# Heavy- and light-chain substitutions in an antibody Fv against a phage CII protein

The target is a bacteriophage CII protein from Rhodobacterales, possibly a single domain of it. CII is best known from phage lambda, where it activates transcription and favors lysogeny. The binder is an antibody Fv, a heavy and a light variable domain, with each chain numbered sequentially.

Target sequence: MFHKKGNIFHGGSQDLVSAVEYREAVRSALTYELGGAGRAAKATIKWTGVSQRTAKNWIAGSYGPSGEHLIGLMKHSDSVMGVVLELAGRHETLAIQRVEIVRRELREVLKVLDAICAADDASSET

Starting binder: VH: EVQLQQSGAELVRPGASVKLSCTASGFKYFFSDTHWVKQRPEQGLEWIGRISLFFLDTRYAPKFQDKATITADTSSNTAYLQLSSLTSEDTAVYYCTRGPLASAPAKLYWGQGTTLTVSS VL: DIQMTQTTSSLSASLGDRVTISCRASQDDDYDVNWYQQKPDGTVKLLIYYTSKLQSGVPSRFSGSGSGTDYSLTISNLEQEDIATYFCQQQDSNRWTFGGGTKLEIK

Predicted complex (target, then binder):
């Protein structure tokens, strides 16, 4: 027996992200991470391959990216990923994303230290 | 209910430093940004800078780069504004704001303001 | 850096008037403008965001418009509670730029 009518009260609109909320979140994430609108547009085009007009429309909040373009933005932008996870109510996953950002930063520091140590070792053998 | 509680009024001498606080309660967004805004008496609002708990970085308006230091303590849900080498130009009300990462302005909360008076 | 200019620092109007407060951006970056009200007690409240969107709980007599470099806040049917200073603001690259403010007084 499929039970459907008890869910008329779970309020589909209460659980939904509205189109306006979606567009505003994506525009904010793109401009937040990338600086000015020109820089945001250039990066957006590079990441997704869309036209300049399309990228500017997303950054202005006039239109939101389609699903496949949103995935492309999430792949390249920590801000877009963070905003999507927050809109989805995935707060534990958002905390994991923060840990991954820190981990990436630590890896870059370790690469620099390894390069310095290798240079010192090579230098001392002469 | 979301509230931003700022520390109490400060009276300090020129040349000193001060550290103002802004504590959030009831805020459901863990990775939020905190902004600090200055308002001198009978003057407009000036953005000082912000700290992002998501990107773990700070940004400052150029005029505050050597004046202000913004920090945060996530365990107490508190952001701080430290002002150094105080002068009479630093006499102002200081507001904090807090909102979810990259949120529309409609989601921002404002603290009540902290009055800082710098006088000899 | 973008500059936001409110050339009118003080404005007097009568109850019931239609009042328009202007704000100009130094360049057209296609970013929206927000409007804030600061009451005499210092309380700051968002009125309009994204140029023309009314914040929840704000009376419909407030409206915002503009594009490019020119933006405005309009108060129709001015009321006593509208005594305040009004600021425009632009959020660009997670950086905030405020206008100088326009103090509104009722005569």
């Amino acid at each position: 027996m499929f039970h459907k009518k008890g869910n008329i009260f779970h309020g589909g609109s209460q659980d939904l992200v509205s189109a306006v909320e979606y567009r505003e979140a994506v525009r904010s994430a793109l401009t937040y991470e990338l600086g000015g609108a020109g820089r945001a547009a250039k990066a957006t085009i590079k990441w997704t391959g869309v036209s300049q007009r399309t990228a500017k429309n997303w950054i202005a909040g006039s239109y939101g990216p389609s699903g496949e373009h949103l995935i492309g933005l999430m792949k390249h932008s920590d801000s877009v990923m963070g905003v999507v996870l927050e809109l989805a109510g995935r707060h534990e996953t958002l905390a994991i994303q923060r840990v991954e950002i820190v981990r990436r930063e630590l890896r870059e520091v370790l690469k620099v230290l390894d390069a310095i140590c290798a240079a010192d070792d090579a230098s001392s053998e002469t | 209910e979301v509230q931003l509680q700022q520390s109490g009024a400060e009276l300090v001498r020129p040349g000193a430093s001060v550290k103002l606080s802004c504590t959030a309660s009831g805020f459901k967004y863990f990775f939020s940004d905190t902004h600090w805004v200055k308002q001198r008496p009978e003057q407009g609002l000036e953005w000082i800078g912000r700290i992002s708990l998501f990107f773990l970085d700070t940004r400052y308006a150029p005029k505050f780069q050597d004046k202000a230091t913004i920090t945060a303590d996530t365990s107490s849900n508190t952001a701080y504004l430290q002002l150094s080498s105080l002068t009479s130009e630093d006499t102002a009300v200081y507001y904090c704001t807090r909102g979810p990462l990259a949120s529309a302005p409609a989601k921002l909360y404002w603290g009540q303001g902290t009055t800082l008076t710098v006088s000899s | 850096d973008i500059q936001m200019t409110q050339t009118t620092s003080s404005l007097s109007a009568s109850l019931g008037d239609r009042v328009t407060i202007s704000c100009r951006a130094s360049q057209d970056d296609d970013y929206d403008v927000n409007w804030y009200q600061q009451k005499p007690d210092g309380t700051v409240k968002l009125l309009i965001y994204y140029t023309s969107k009314l914040q929840s709980g704000v009376p419909s007599r407030f409206s915002g418009s503009g594009s490019g470099t020119d933006y405005s806040l309009t108060i129709s049917n001015l009321e006593q509670e509208d005594i305040a200073t009004y600021f425009c603001q632009q959020q660009d690259s997670n950086r905030w730029t405020f206008g100088g403010g326009t103090k509104l007084e009722i005569k």

The site lies mostly on target helices, including E24 to Y32 and D78 to V102, with a loop from E33 to A37 beside them. It mixes hydrophobic residues (V83, L87, L94), an aromatic one (Y32), acids (E24, E86) and arginines (R27, R39, R98). All structures and outcomes here are computed, not measured, so whether any of these designs really binds is unknown.

The starting design was the first baseline. Its placement on the target was too uncertain to assign contacts to any residue.

## Heavy F31Y, heavy S52N, heavy A102P

These substitutions sat in CDR-H1, CDR-H2 and CDR-H3, and none of the old residues had a dependable contact. The variant is predicted to be harmful, so the baseline stayed. The new residues had no reliable contacts either. Proline's stiffness may have suited the H3 loop poorly, but the three changes can't be separated.

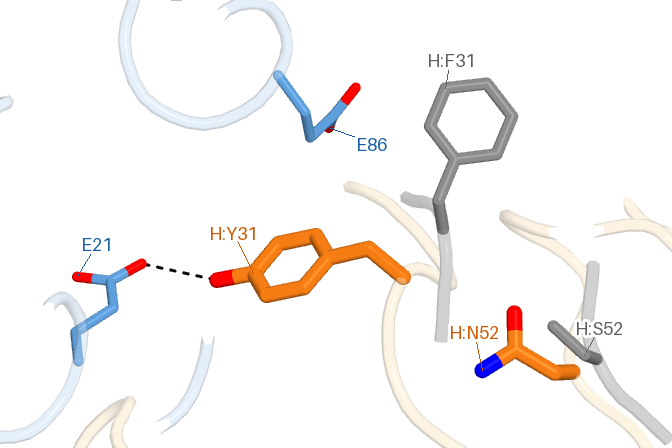
Close-up of heavy F31Y and heavy S52N, old side chains gray and new ones orange, with the old binder laid onto the new pose and target residues E21 and E86 in blue. Throughout, dashed lines are the polar contacts of just the one model drawn; the text counts only contacts that most of the models share.

## Heavy L56K, light Y49S

L56 was in CDR-H2 and Y49 in the light framework, again without contacts that could be trusted. Together the substitutions are predicted to be harmful, and the baseline was kept. Both put a more polar side chain in place of a largely hydrophobic one, a plausible cost, though the uncertain pose can't confirm it.

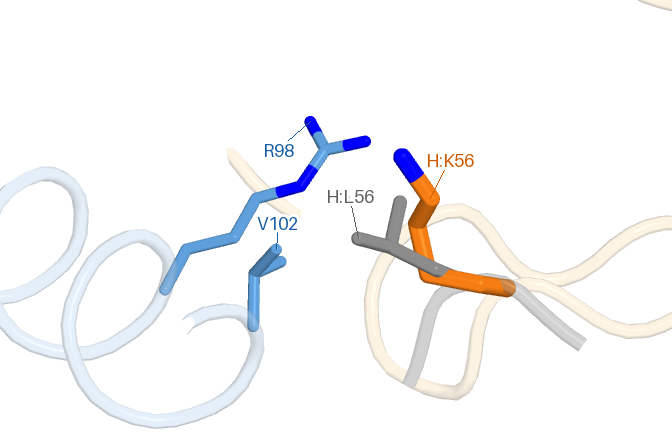
Close-up of heavy L56K, with target residues R98 and V102 drawn.

## Heavy D33G, heavy L53K

Here CDR-H1 lost an acid and CDR-H2 gained a base; neither original residue had an assignable partner. This variant, too, is predicted to be harmful, and it was dropped. Shifting the heavy chain toward positive charge may have been unwelcome on a site with several arginines, but no contacts were clear enough to test that.

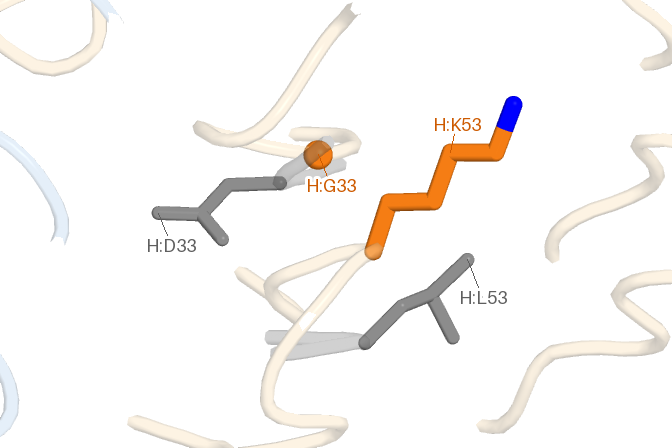
Close-up of heavy D33G and heavy L53K, with the old binder laid onto the new pose and no target residue close enough to be drawn.

## Heavy Y29K, light Y50D

Y29 in CDR-H1 and Y50 in CDR-L2 were both tyrosines whose contacts remained unresolved. Replacing them with charged residues is predicted to be harmful, and the baseline did not change. The loss of two aromatic rings may have mattered, but which substitution did the damage is unknown.

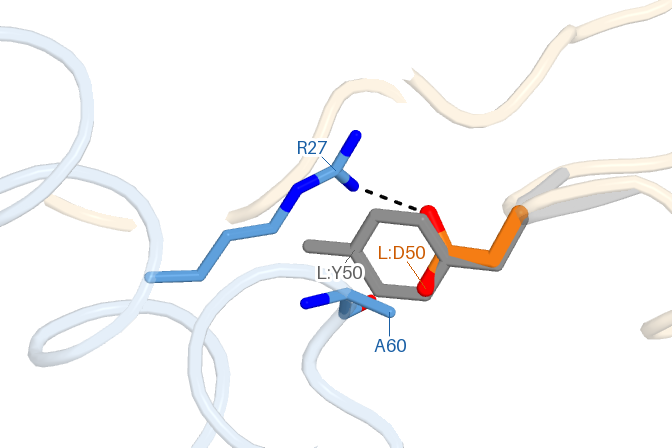
Close-up of light Y50D, with the old binder laid onto the new pose and target residues R27 and A60 drawn.

## Heavy F30Y, heavy F54S

F30 belonged to CDR-H1 and F54 to CDR-H2, still with no settled contacts. The pair is predicted to be harmful and was not carried forward. F54S was the larger chemical change, swapping a big aromatic side chain for a small polar one, so it is the likelier culprit, though only by inference.

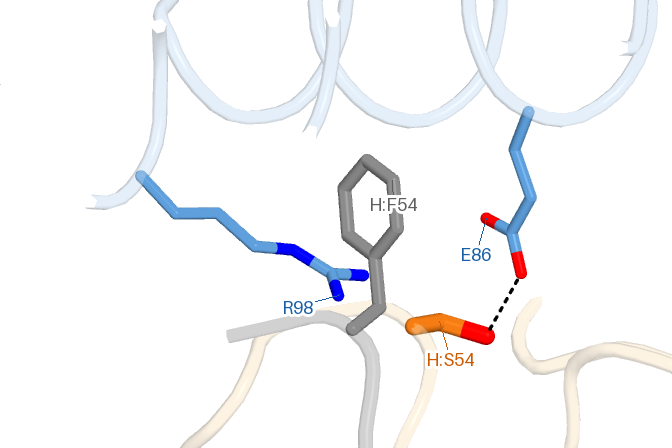
Close-up of heavy F54S, with the old binder laid onto the new pose and target residues E86 and R98 drawn.

## Heavy F31Y, light D32T

F31Y came up again, this time beside a CDR-L1 substitution that removed an acid. Neither old residue had a reliable contact. The variant is predicted to be harmless, scoring about level with the baseline, which stayed in place. Y31 came only marginally near target L94 and A95, and T32 near V20 and E24. Such faint contacts fit a change that made little difference.

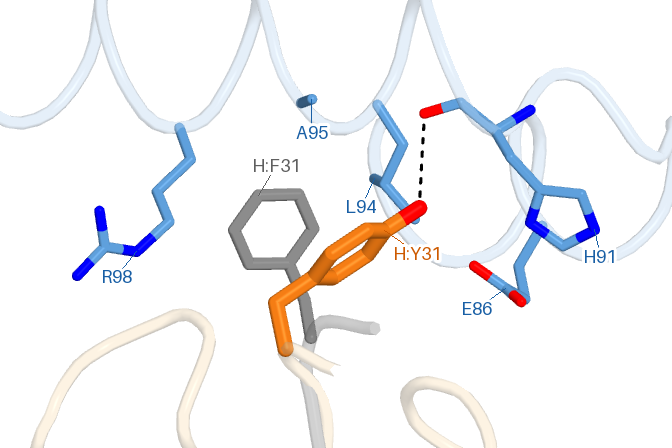
Close-up of heavy F31Y, with target residues E86, H91, L94, A95 and R98 drawn.

## Light Q91Y, light S93Y

Both positions were in CDR-L3, and neither original side chain had an assignable contact. This pair is predicted to be helpful, and both tyrosines entered the baseline. Y93 hydrogen-bonded to target S28 and lay against S28 and Y32, while Y91 had no lasting contact. The contacts therefore point to Y93, whose aromatic ring could suit Y32, but the two were never separated.

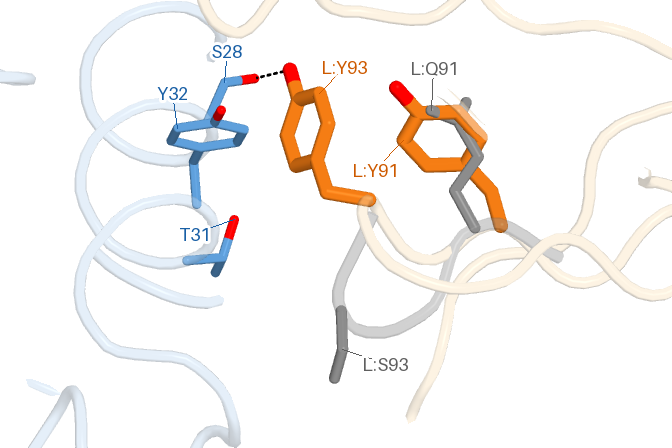
Close-up of light S93Y and light Q91Y, with the old binder laid onto the new pose and target residues S28, T31 and Y32 drawn.

## Heavy F55K

In the new baseline, F55 of CDR-H2 rested against target Y32, D78 and S79. Replacing it with lysine is predicted to be helpful, and as the only substitution it can take the credit. K55 became the baseline residue even though it kept only the Y32 contact. Elsewhere, the backbones of F30 and F31 gained hydrogen bonds to E86, while Y93 lost its hydrogen bond to S28. Perhaps a charged side chain suits this polar part of the site better than a phenyl ring, but the contacts alone don't settle it.

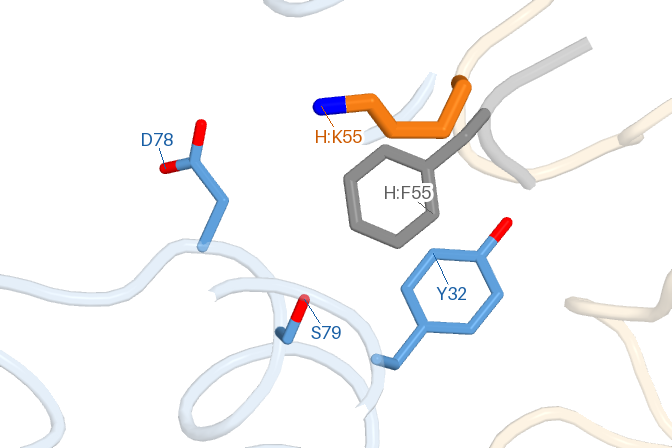
Close-up of heavy F55K, with target residues Y32, D78 and S79 drawn.

## Heavy F31Y, heavy K55F

F31 now lay against target G82, L94 and Q97, with its backbone hydrogen-bonded to E86, and K55 touched Y32. This variant changed both, returning position 55 to phenylalanine. It is predicted to be severely harmful, and the baseline was retained. No trustworthy contacts remained at either position. The loss of K55 is a reasonable suspect, since gaining it had helped, but F31Y may have contributed.

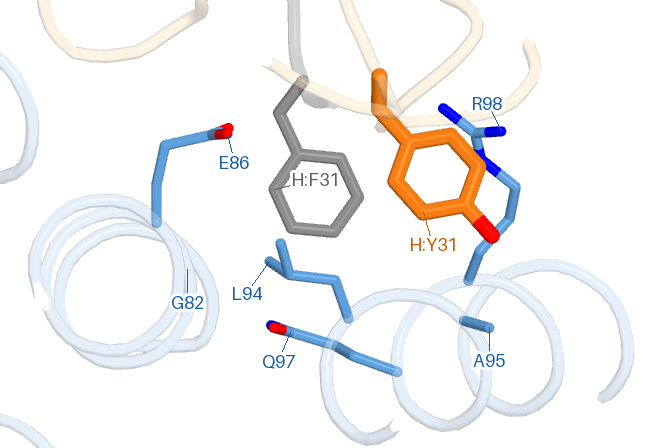
Close-up of heavy F31Y, with the variant laid onto the earlier design's pose and target residues G82, E86, L94, A95, Q97 and R98 drawn.

## Heavy A102V, light D30G

A102 in CDR-H3 touched target V83. D30 in CDR-L1 lay against A37, shared a backbone-to-backbone hydrogen bond with it, and used its side chain to hydrogen-bond to the backbone of G38. The double substitution is predicted to be helpful, and both changes were carried forward. V102 reached V83, E86 and L87, while G30 kept only the backbone link to A37. The larger hydrophobic side chain at 102 probably filled space better, though D30G can't be ruled out as a contributor.

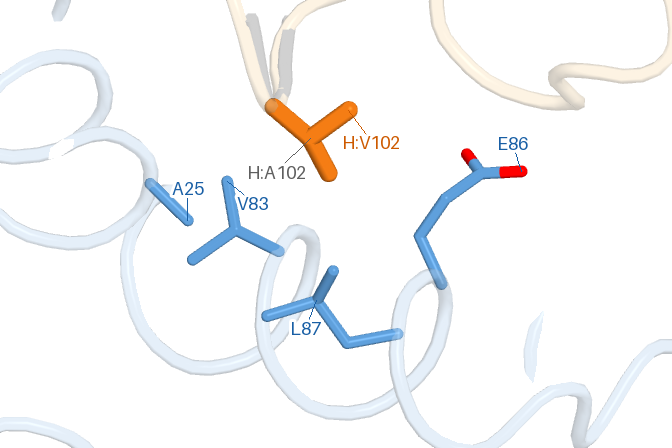
Close-up of heavy A102V, with target residues A25, V83, E86 and L87 drawn.

## Heavy F31L, heavy G99S, heavy P105L

F31 still sat against G82, L94 and Q97, while G99 and P105 in CDR-H3 had no lasting target contact. The trio is predicted to be helpful, and all three joined the baseline. L31 touched G82, L94 and R98 and kept the backbone hydrogen bond to E86; S99 and L105 still touched nothing steadily. Leucine's flexible hydrophobic side chain may fit here, but heavy S103 also gained a hydrogen bond to E24, so the source of the gain is uncertain.

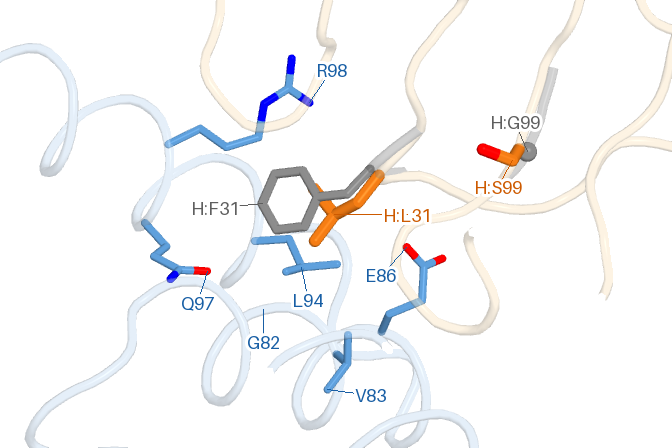
Close-up of heavy F31L and heavy G99S, with target residues G82, V83, E86, L94, Q97 and R98 drawn.

## Heavy Y29G, heavy F54P, heavy V102I

All three old residues were in use: Y29 against E86, F54 against Y32, D78, S79 and I101, and V102 against A25, V83, E86 and L87. The combination is predicted to be severely harmful, so none of it was kept. No dependable contacts survived at these positions. Losing two aromatic side chains at once is the likeliest reason, and V102I can't be judged from this variant.

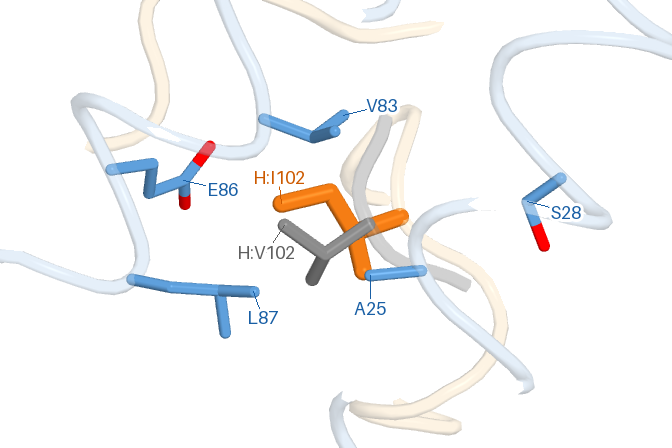
Close-up of heavy V102I, with target residues A25, S28, V83, E86 and L87 drawn.

## Heavy F54S, heavy L101I

F54 held the same four contacts, while L101 in CDR-H3 touched Y32 and V83 and hydrogen-bonded to S28 through its backbone. The variant is predicted to be harmful, and the baseline stood. S54 kept only Y32, adding a backbone hydrogen bond to R98, whereas I101 preserved every contact of L101. The lost bulk at 54 probably explains more than the subtle change at 101.

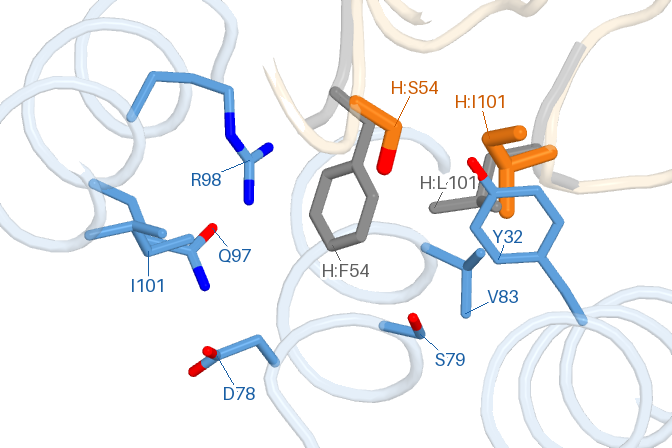
Close-up of heavy L101I and heavy F54S, with target residues Y32, D78, S79, V83, Q97, R98 and I101 drawn.

## Heavy S103T, light D29T, light Y93L

S103 hydrogen-bonded to E24, the backbone of light D29 to R39, and light Y93 lay against Y32. Changing all three is predicted to be severely harmful, and the baseline was unchanged. T103 was left with a marginal approach to S28, T29 had no steady contact, and L93 still met Y32. Light Y31 also lost its contacts with G35 and R39. The missing polar contacts may account for the drop, but no single substitution can be blamed.

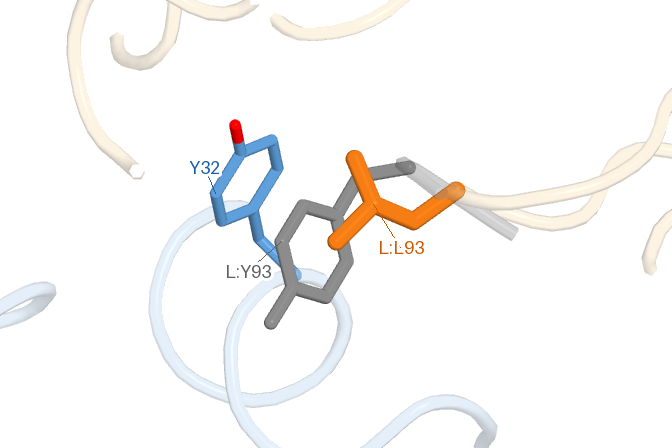
Close-up of light Y93L, with target residue Y32 drawn.

## Heavy F30I, light D92V

F30 touched H91, L94 and R98, and its backbone hydrogen-bonded to E86; D92 in CDR-L3 had no steady target contact. The pair is predicted to be helpful, and both substitutions entered the baseline. I30 kept the backbone bond and its contacts with H91 and L94 but lost R98, V92 still touched nothing steadily, and S103 now also rested against E24. A compact hydrophobic side chain may be enough at 30, though the contacts don't fully explain the gain.

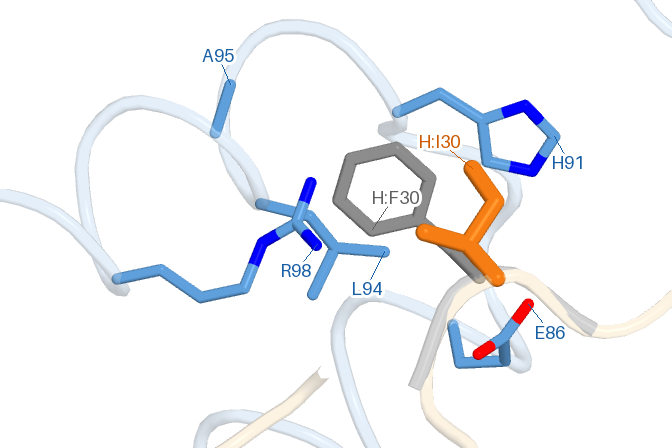
Close-up of heavy F30I, with target residues E86, H91, L94, A95 and R98 drawn.

## The overall best design

This last baseline was the best overall, with a predicted improvement over the start that was large and a modelled interface that was confident.

Best binder: VH: EVQLQQSGAELVRPGASVKLSCTASGFKYILSDTHWVKQRPEQGLEWIGRISLFKLDTRYAPKFQDKATITADTSSNTAYLQLSSLTSEDTAVYYCTRSPLVSALAKLYWGQGTTLTVSS VL: DIQMTQTTSSLSASLGDRVTISCRASQDDGYDVNWYQQKPDGTVKLLIYYTSKLQSGVPSRFSGSGSGTDYSLTISNLEQEDIATYFCQQYVYNRWTFGGGTKLEIK

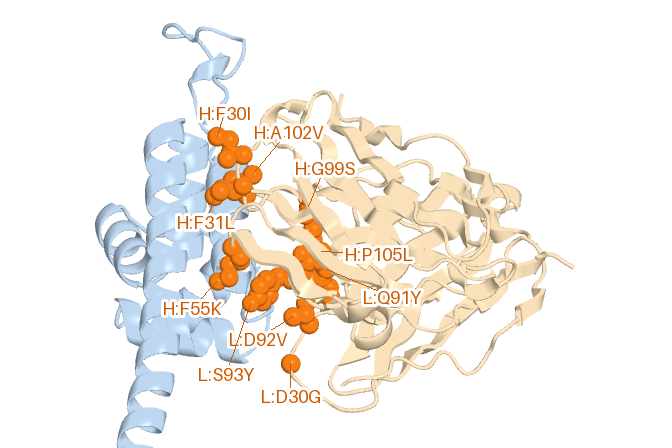
The whole final complex, target pale blue and binder pale orange, with the side chains that differ from the start shown as orange spheres.

## What this target wants from a binder

The predictions favored a heavy chain that carries most of the interface. In CDR-H1, positions 30 and 31 did well with hydrophobic side chains beside L94, while their backbones bonded to E86. I30 and L31 each arrived in company, so their separate value is unproven. F31Y never improved a design, though once it was harmless.

In CDR-H2, the clearest lesson is lysine at 55, which helped on its own and in the final model also formed a salt bridge with target E33. F54 filled a spot among Y32, D78, S79 and I101, and every variant that replaced it with serine or proline fared worse, always alongside other changes. L53 and L56 are also best left alone, since lysine at either came with a loss.

In CDR-H3, a mid-sized hydrophobic residue at 102 suited A25, V83 and L87. Valine came with a gain, while proline and isoleucine appeared only in losing combinations. S103 is worth keeping for its predicted contact with E24.

The light chain gave support from the side. The predictions favored tyrosine at 93 against Y32, and keeping D29, whose backbone bonded to R39, and Y50, which met R27 and T31. Light K53 sat close to R27 with the same charge, a possible weak point that was never tested.

What to avoid, on these predictions, is trimming the aromatic residues at heavy 54 and 29, or changing several contacting residues at once.